# Substitutions in a minibinder against toxin RelE

The target is toxin RelE from unclassified Candidatus Heimdallarchaeota.

Target sequence: MVKNHEFEVFLLPIASKELERLPKKIQKQIKDFLKNLNQPLLVSSRKLKGADDTYRVRIGDYRVLYKIYFEENIVVIIKIAHRKHAYK

Starting binder sequence: QQQSERQKAFLKFMKSILKSKDFQKAMRQAEEEIEEQELSEEEQDRKYIQVFSKMEEIAKKNYSRVVDQ

Computed backbone of the complex, before any changes:
């Protein structure tokens, strides 16, 4: 259908550095996911409370935090966080 | 057309602000607090989002000034 909008996906420098440090298998899994965010409405993810249009998806032992700017057609990747730091 | 150019200018401006040493320092400080306090994943996500939201506020304010000049 012609109603799908293509969004530009932007990684924050910190997220980009963390992505490049990951084992290649998980790095590829996350990169493949990020390609799908050019159509973010088609992506199944958890919307975070307390913030506008901010989402979380879990990929392996990592989670990706991102925000969608619908008026600007932009997705910003805020952080790629490892489960290891969620100590308990 | 004009909206597309505004979108590119906004993204370029956001990238410039988000690459700033102040933002990088704030995110590193959030990481240190998360490790020190052993926060849950939900609490960690909230801290990251709070740092980003503050920079977003600054960037949006500066974006409006640049575009409207």
């Amino acid at each position: 259908m012609v109603k799908n909008h293509e969004f530009e996906v932007f990684l924050l420098p910190i997220a980009s550095k963390e992505l490049e440090r990951l084992p290649k298998k998980i790095q590829k899994q996350i990169k493949d996911f990020l390609k799908n965010l050019n159509q973010p409405l088609l992506v199944s993810s958890r919307k975070l409370k307390g913030a506008d249009d901010t989402y979380r998806v879990r990929i392996g032992d990592y989670r990706v935090l991102y925000k969608i700017y619908f008026e600007e057609n932009i997705v910003v990747i805020i952080k790629i966080a490892h489960r290891k730091h969620a100590y308990k | 057309q004009q909206q597309s150019e505004r979108q590119k200018a906004f993204l370029k401006f956001m990238k410039s602000i988000l690459k700033s040493k102040d933002f990088q320092k704030a995110m590193r400080q959030a990481e240190e607090e998360i490790e020190e306090q052993e926060l849950s994943e939900e609490e960690q996500d909230r801290k990251y989002i709070q740092v980003f939201s503050k920079m977003e506020e600054i960037a949006k304010k500066n974006y409006s000034r640049v575009v409207d000049q």

All structures and binding effects described here are computed, not measured.

## Step 1: E31T, K60I, V66A

With E31T, K60I and V66A, the design outperforms the start in silico and becomes the incumbent. Binder Glu31 forms a salt bridge with target Lys79 but sits near target Glu18; Thr31 instead rests against target Ile14 and Lys79. K60I removes a positive charge near target Lys67, while binder position 66 stays off the interface. Relief of like-charge repulsion may explain the gain.

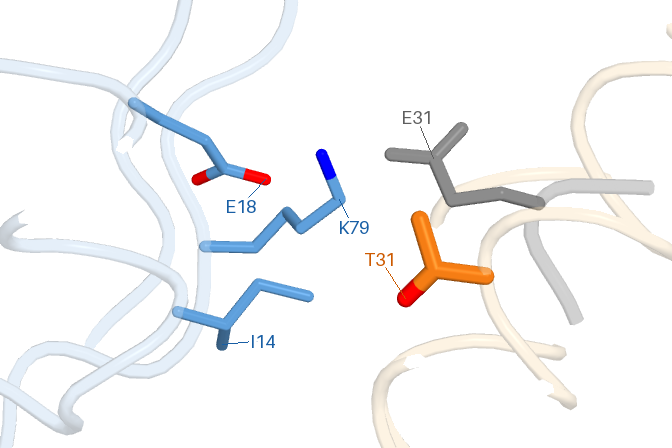
E31T beside target Ile14, Glu18 and Lys79, with the old side chain gray, the new one orange and target residues blue. Here and below, any dashes link polar atoms that lie close in one sampled model; the description keeps to bonds found in a majority of the models.

## Step 2: D45N, R46M, Y48W

The combination of D45N, R46M and Y48W ranks worse and is dropped. Binder Asn45 lacks the aspartate's salt bridges to target Arg56 and Arg63, and positions 45 and 48 both lose contact with target Leu65. Binder Met46 only grazes target Lys49, probably too little to compensate.

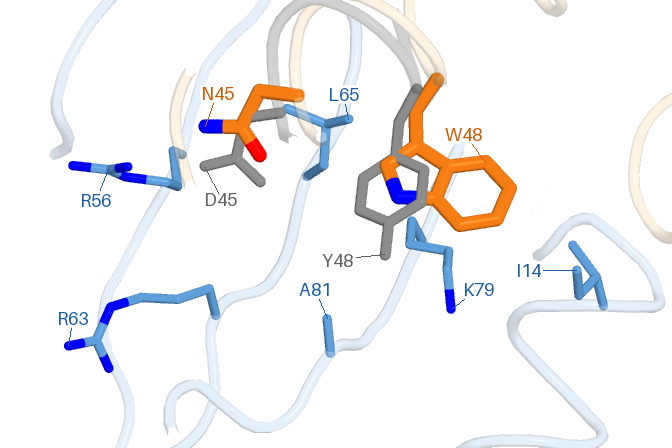
Y48W and D45N with target Ile14, Arg56, Arg63, Leu65, Lys79 and Ala81.

## Step 3: L39M, I49Y, F52L, E56D

Together, L39M, I49Y, F52L and E56D are computed to be unfavorable, so the incumbent stays. The smaller binder Leu52 loses target Leu12 and Val76, and binder Tyr49 trades target Leu48 for Ala51 and a hydrogen bond to the Asp52 backbone. Binder Asp56 keeps the glutamate's partners, making lost hydrophobic packing a likelier cause.

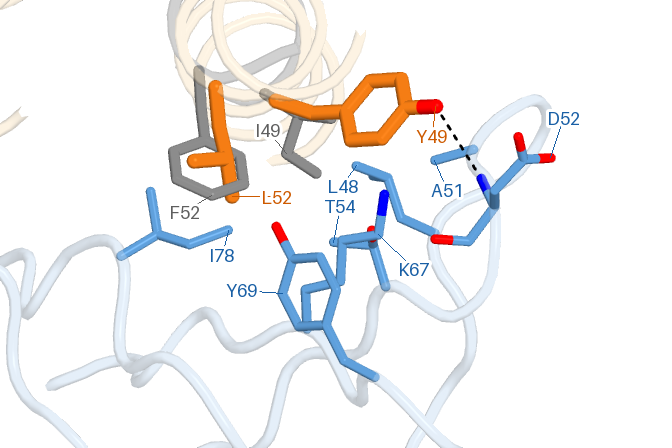
I49Y and F52L with target Leu48, Ala51, Asp52, Thr54, Lys67 and Ile78.

## Step 4: M14L, N62L

The predicted effect of M14L with N62L is positive, and both are carried forward. In the binder's first helix, Leu14 packs against target Tyr69, which methionine only brushes. The branched side chain may fit the ring better, though binder Leu62, with no lasting target contact, could help by stabilizing its helix.

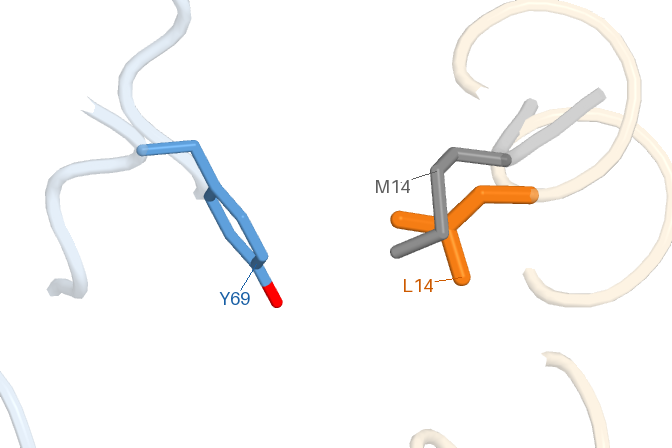
M14L beside target Tyr69.

## Step 5: Q24I, E42D, Y48W

The variant carrying Q24I, E42D and Y48W underperforms in silico and is set aside. The shorter binder Asp42 keeps a salt bridge to target Arg56 but loses the one to Arg46, a possible cost. Binder Trp48 exchanges target Leu65 for Ala81, while Ile24 preserves the contact with target Pro13.

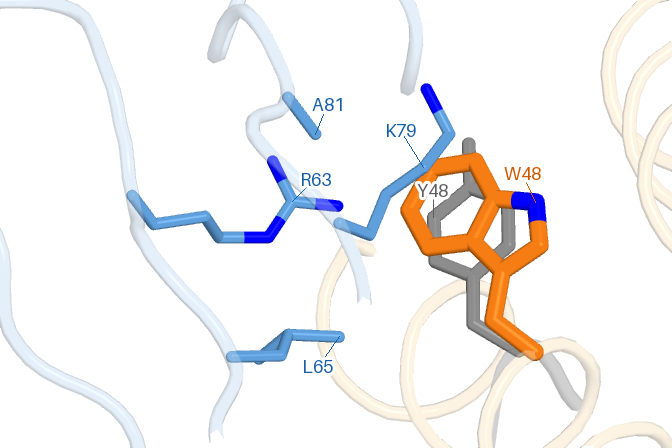
Y48W with target Arg63, Leu65, Lys79 and Ala81.

## Step 6: I34V, E38G

I34V and E38G make the design less likely to bind, by the model, and neither is kept. Neither position has a firm target contact before or after, but neighboring binder Leu39 loses its backbone hydrogen bond to target Lys84. Glycine may loosen this loop.

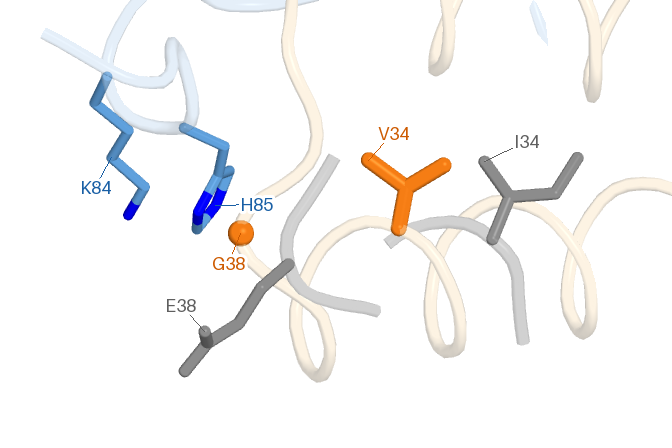
E38G and I34V with target Lys84 and His85.

## Step 7: F10L, E38S, Q44E, E56A

F10L, E38S, Q44E and E56A jointly rank worse, leaving the incumbent in place. Binder Glu44 gains salt bridges to target Arg63 and Lys84. However, binder Ala56 gives up the salt bridge to target Lys67 and the hydrogen bond to Tyr69, and binder Leu10 scarcely reaches target Glu72. These losses may outweigh the new ion pairs.

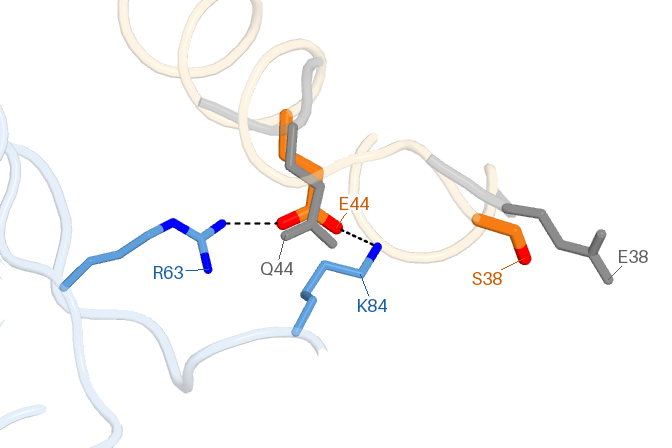
Q44E and E38S with target Arg63 and Lys84.

## Step 8: F10L, Y48W, M55Y

Combining F10L, Y48W and M55Y is computed to be favorable and gives a new incumbent. Binder Leu10 adds target Tyr69 and Ile74 to its Glu72 contact, and binder Gln7 gains hydrogen bonds to the target backbone. Binder Trp48 lies against target Lys79 and Ala81, while Tyr55 has no stable target partner. F10L and Y48W also appear in rejected variants, so their value may depend on context, or M55Y may help indirectly.

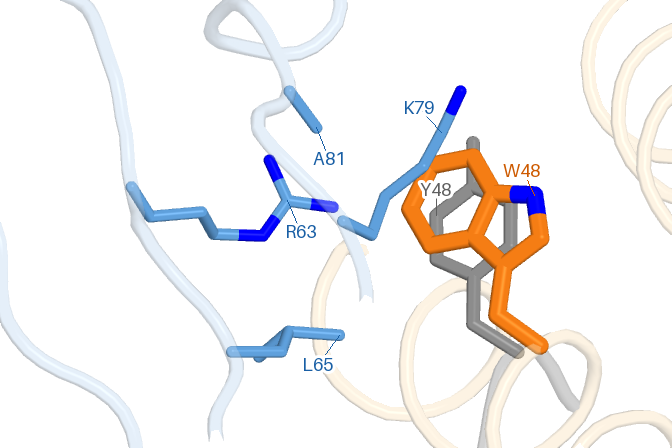
Y48W among target Arg63, Leu65, Lys79 and Ala81.

## Step 9: R6Q, E38D, E41L

For R6Q, E38D and E41L the predicted effect is negative, and the incumbent holds. Binder Leu41 touches target Arg83 but cannot reproduce the glutamate's salt bridges to target Arg58 and Arg63. R6Q removes another, to target Glu71. Weaker charge complementarity is a plausible reason.

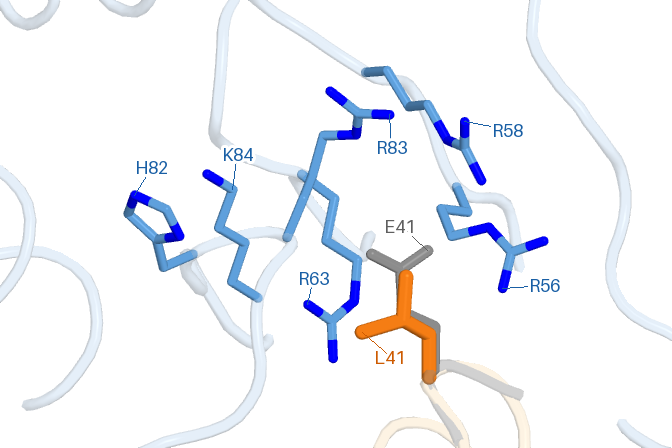
E41L with target Arg56, Arg58, Arg63 and Arg83.

## Step 10: L11N, F23R, Y63R

With L11N, F23R and Y63R, the design ranks far worse and is discarded. In the incumbent, binder Leu11 covers target Glu8, Phe10 and Ile74, and binder Phe23 meets target Leu12. None of the replacements holds a target contact, suggesting that polar side chains suit this largely hydrophobic surface poorly.

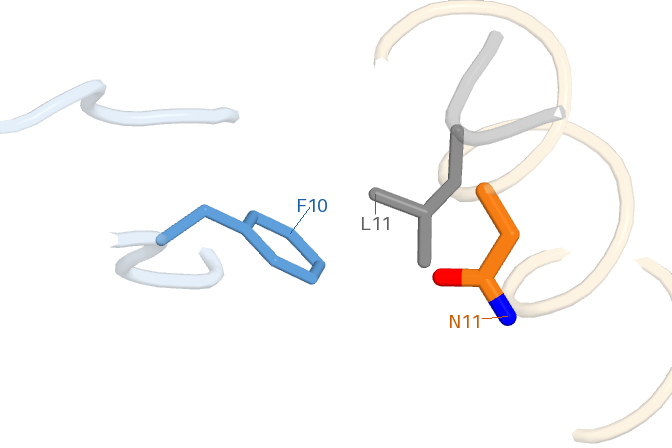
L11N near target Phe10, with the old binder laid onto the new pose.

## Step 11: Q7S, Q24H, L39M

Q7S, Q24H and L39M together underperform in silico and are not adopted. Binder Gln7 hydrogen bonds to the backbone of target Glu72 and Asn73; serine, presumably too short, loses both bonds. Binder His24 settles against target Pro13 and Ile14, apparently without making up the difference, and Met39 finds no target partner.

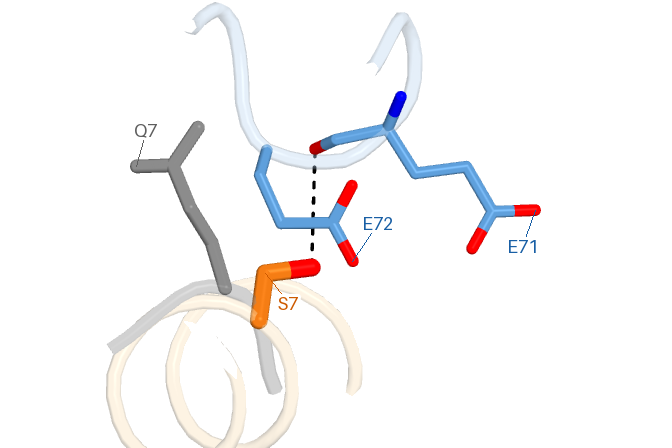
Q7S near target Glu71 and Glu72, with the old binder overlaid on the new pose.

## Step 12: R6I, K15R, F52N

The set R6I, K15R and F52N is computed to be strongly unfavorable, so the incumbent remains. Binder Asn52 hydrogen bonds to target Tyr69 but loses the ring's packing against target Lys67 and Val76. Binder Arg15 gains a salt bridge to target Glu8 as R6I removes the one to target Glu71. Losing the aromatic ring may be the main cost.

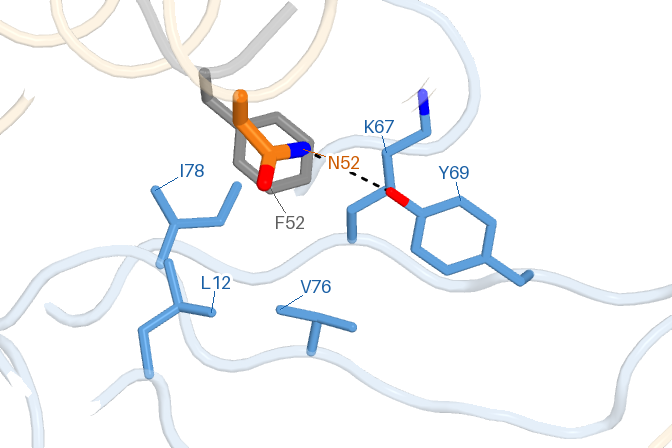
F52N with target Leu12, Lys67, Tyr69, Val76 and Ile78.

## Step 13: L18M, F23L, E41F, D45Y

By the model, L18M, F23L, E41F and D45Y leave the design much less likely to bind, and all are dropped. The pose shifts. Binder Phe41 and Tyr45 lie against target Arg63, but the salt bridges these positions made to the arginine cluster disappear. Binder positions 18 and 23 both lose target Leu12, so charge pairing and hydrophobic packing probably suffer together.

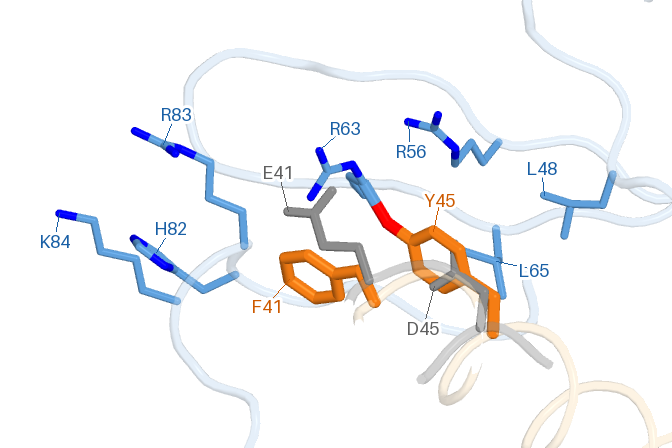
E41F and D45Y with target Leu48, Arg56, Arg63 and Leu65.

## Step 14: S16E, I34V, D45N, S53E

The design with S16E, I34V, D45N and S53E ranks better and takes over as incumbent. Binder Asn45 replaces its salt bridges with a hydrogen bond to target Arg63 and, unlike in step 2, keeps target Leu65. Binder Glu41 picks up target Arg56, which may compensate. The other substituted residues touch the target lightly at most, so the contacts do not single out a cause.

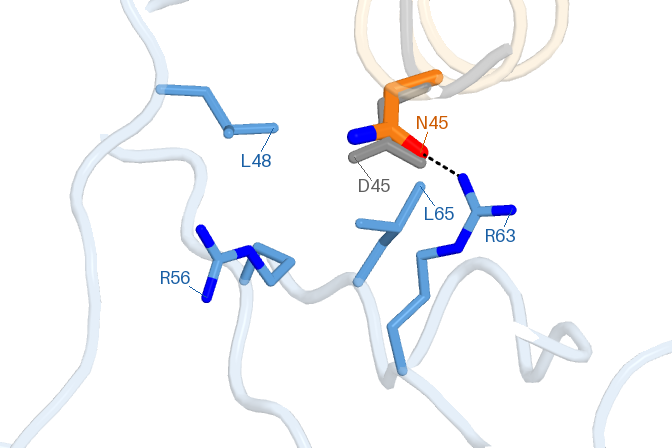
D45N with target Leu48, Arg56, Arg63 and Leu65.

## Step 15: Q3K, K19T, E35K

The predicted effect of Q3K, K19T and E35K is roughly neutral, and the incumbent is retained. Binder Lys3 loses hydrogen bonds to target His5 and Asn73 but still rests on the latter, and binder Thr19 keeps target Phe10 and Pro13. Binder position 35 stays unengaged. The lost bonds may contribute little.

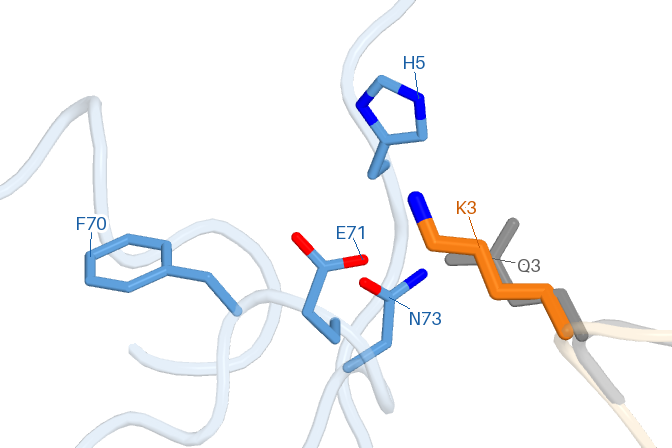
Q3K with target His5, Phe70, Glu71 and Asn73.

## Step 16: Q1M, R6M, S40N, F52M

Q1M, R6M, S40N and F52M yield a design that ranks far worse and is rejected. The model cannot place it reliably, so its contacts are unknown. Of the replaced binder residues, only Phe52 is firmly engaged, on target Leu12, Lys67, Val76 and Ile78, making its loss the leading suspect.

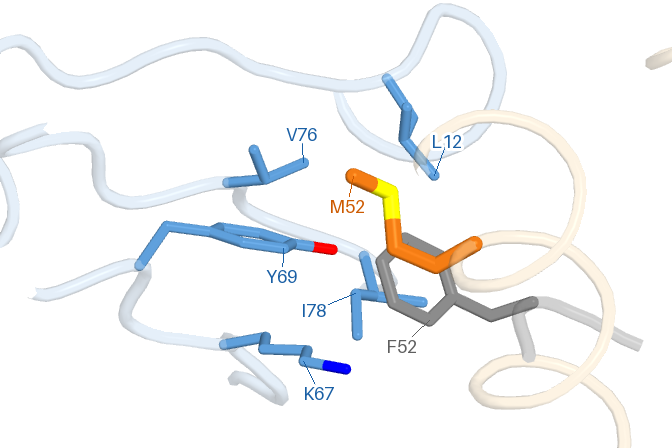
F52M with target Leu12, Lys67, Tyr69, Val76 and Ile78.

## Step 17: R6A, K19R, E56R

The variant with R6A, K19R and E56R underperforms by a wide margin in silico and is not kept. In a shifted pose, binder Arg56 pairs with target Glu72, losing the glutamate's salt bridge to target Lys67 and hydrogen bond to Tyr69. Binder Arg19 leaves target Phe10 and Pro13. Charge reversal beside target Lys67 may drive the rearrangement.

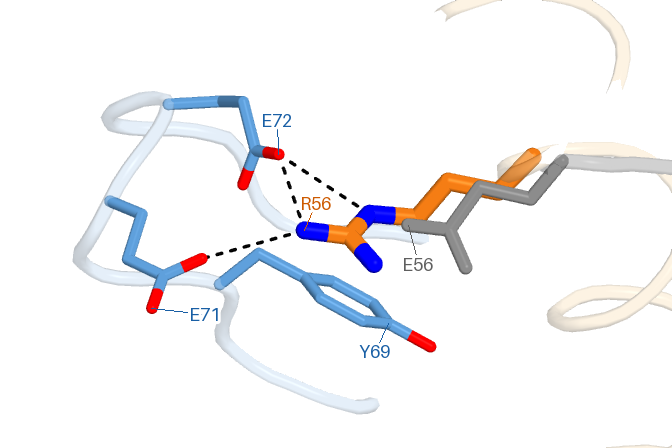
E56R near target Tyr69, Glu71 and Glu72, with the old binder laid onto the new pose.

## The resulting design

The best design comes from step 14 and ranks far better than the start, with a confidently predicted interface. It carries F10L, M14L, S16E, E31T, I34V, D45N, Y48W, S53E, M55Y, K60I, N62L and V66A.

Final sequence: QQQSERQKALLKFLKEILKSKDFQKAMRQATEEVEEQELSEEEQNRKWIQVFEKYEEIAIKLYSRAVDQ

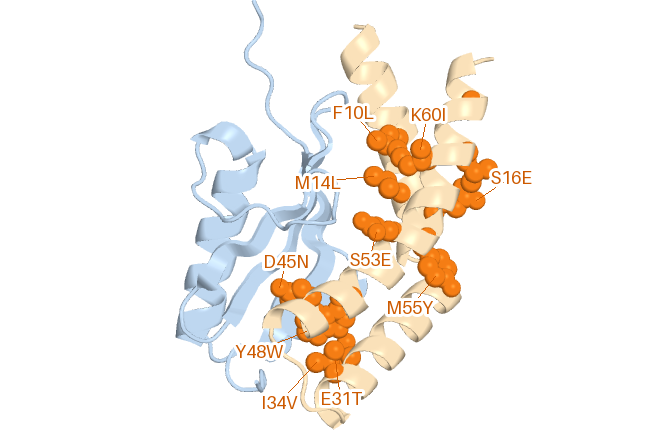
The final complex, with the target pale blue, the binder pale orange and side chains that differ from the start as orange spheres.

## What this target wants from a binder

Substitutions always come in groups here, so individual preferences are inferred. The predictions favor hydrophobic cover over target Phe10, Leu12, Tyr69, Ile74, Val76 and Ile78, supplied by binder leucines 10, 11, 14 and 18 with Phe23 and Phe52. Every variant replacing either phenylalanine ranks worse, even when the replacement is nonpolar.

Around this patch, they favor binder Glu41 facing target Arg56 and Arg58, binder Glu56 facing target Lys67 and Tyr69, and binder Gln7 reaching the target backbone at Glu72 and Asn73. Binder Asn45 and Trp48 are accommodated in some combinations, and neutral residues at binder positions 31 and 60 avoid nearby like charges.

The predictions argue against polar residues at binder positions 11, 23 and 52, hydrophobic ones at 41, and shortening or reversing the charge of Glu56. Every variant lacking binder Arg6 also ranks worse, although each carries another plausible cause.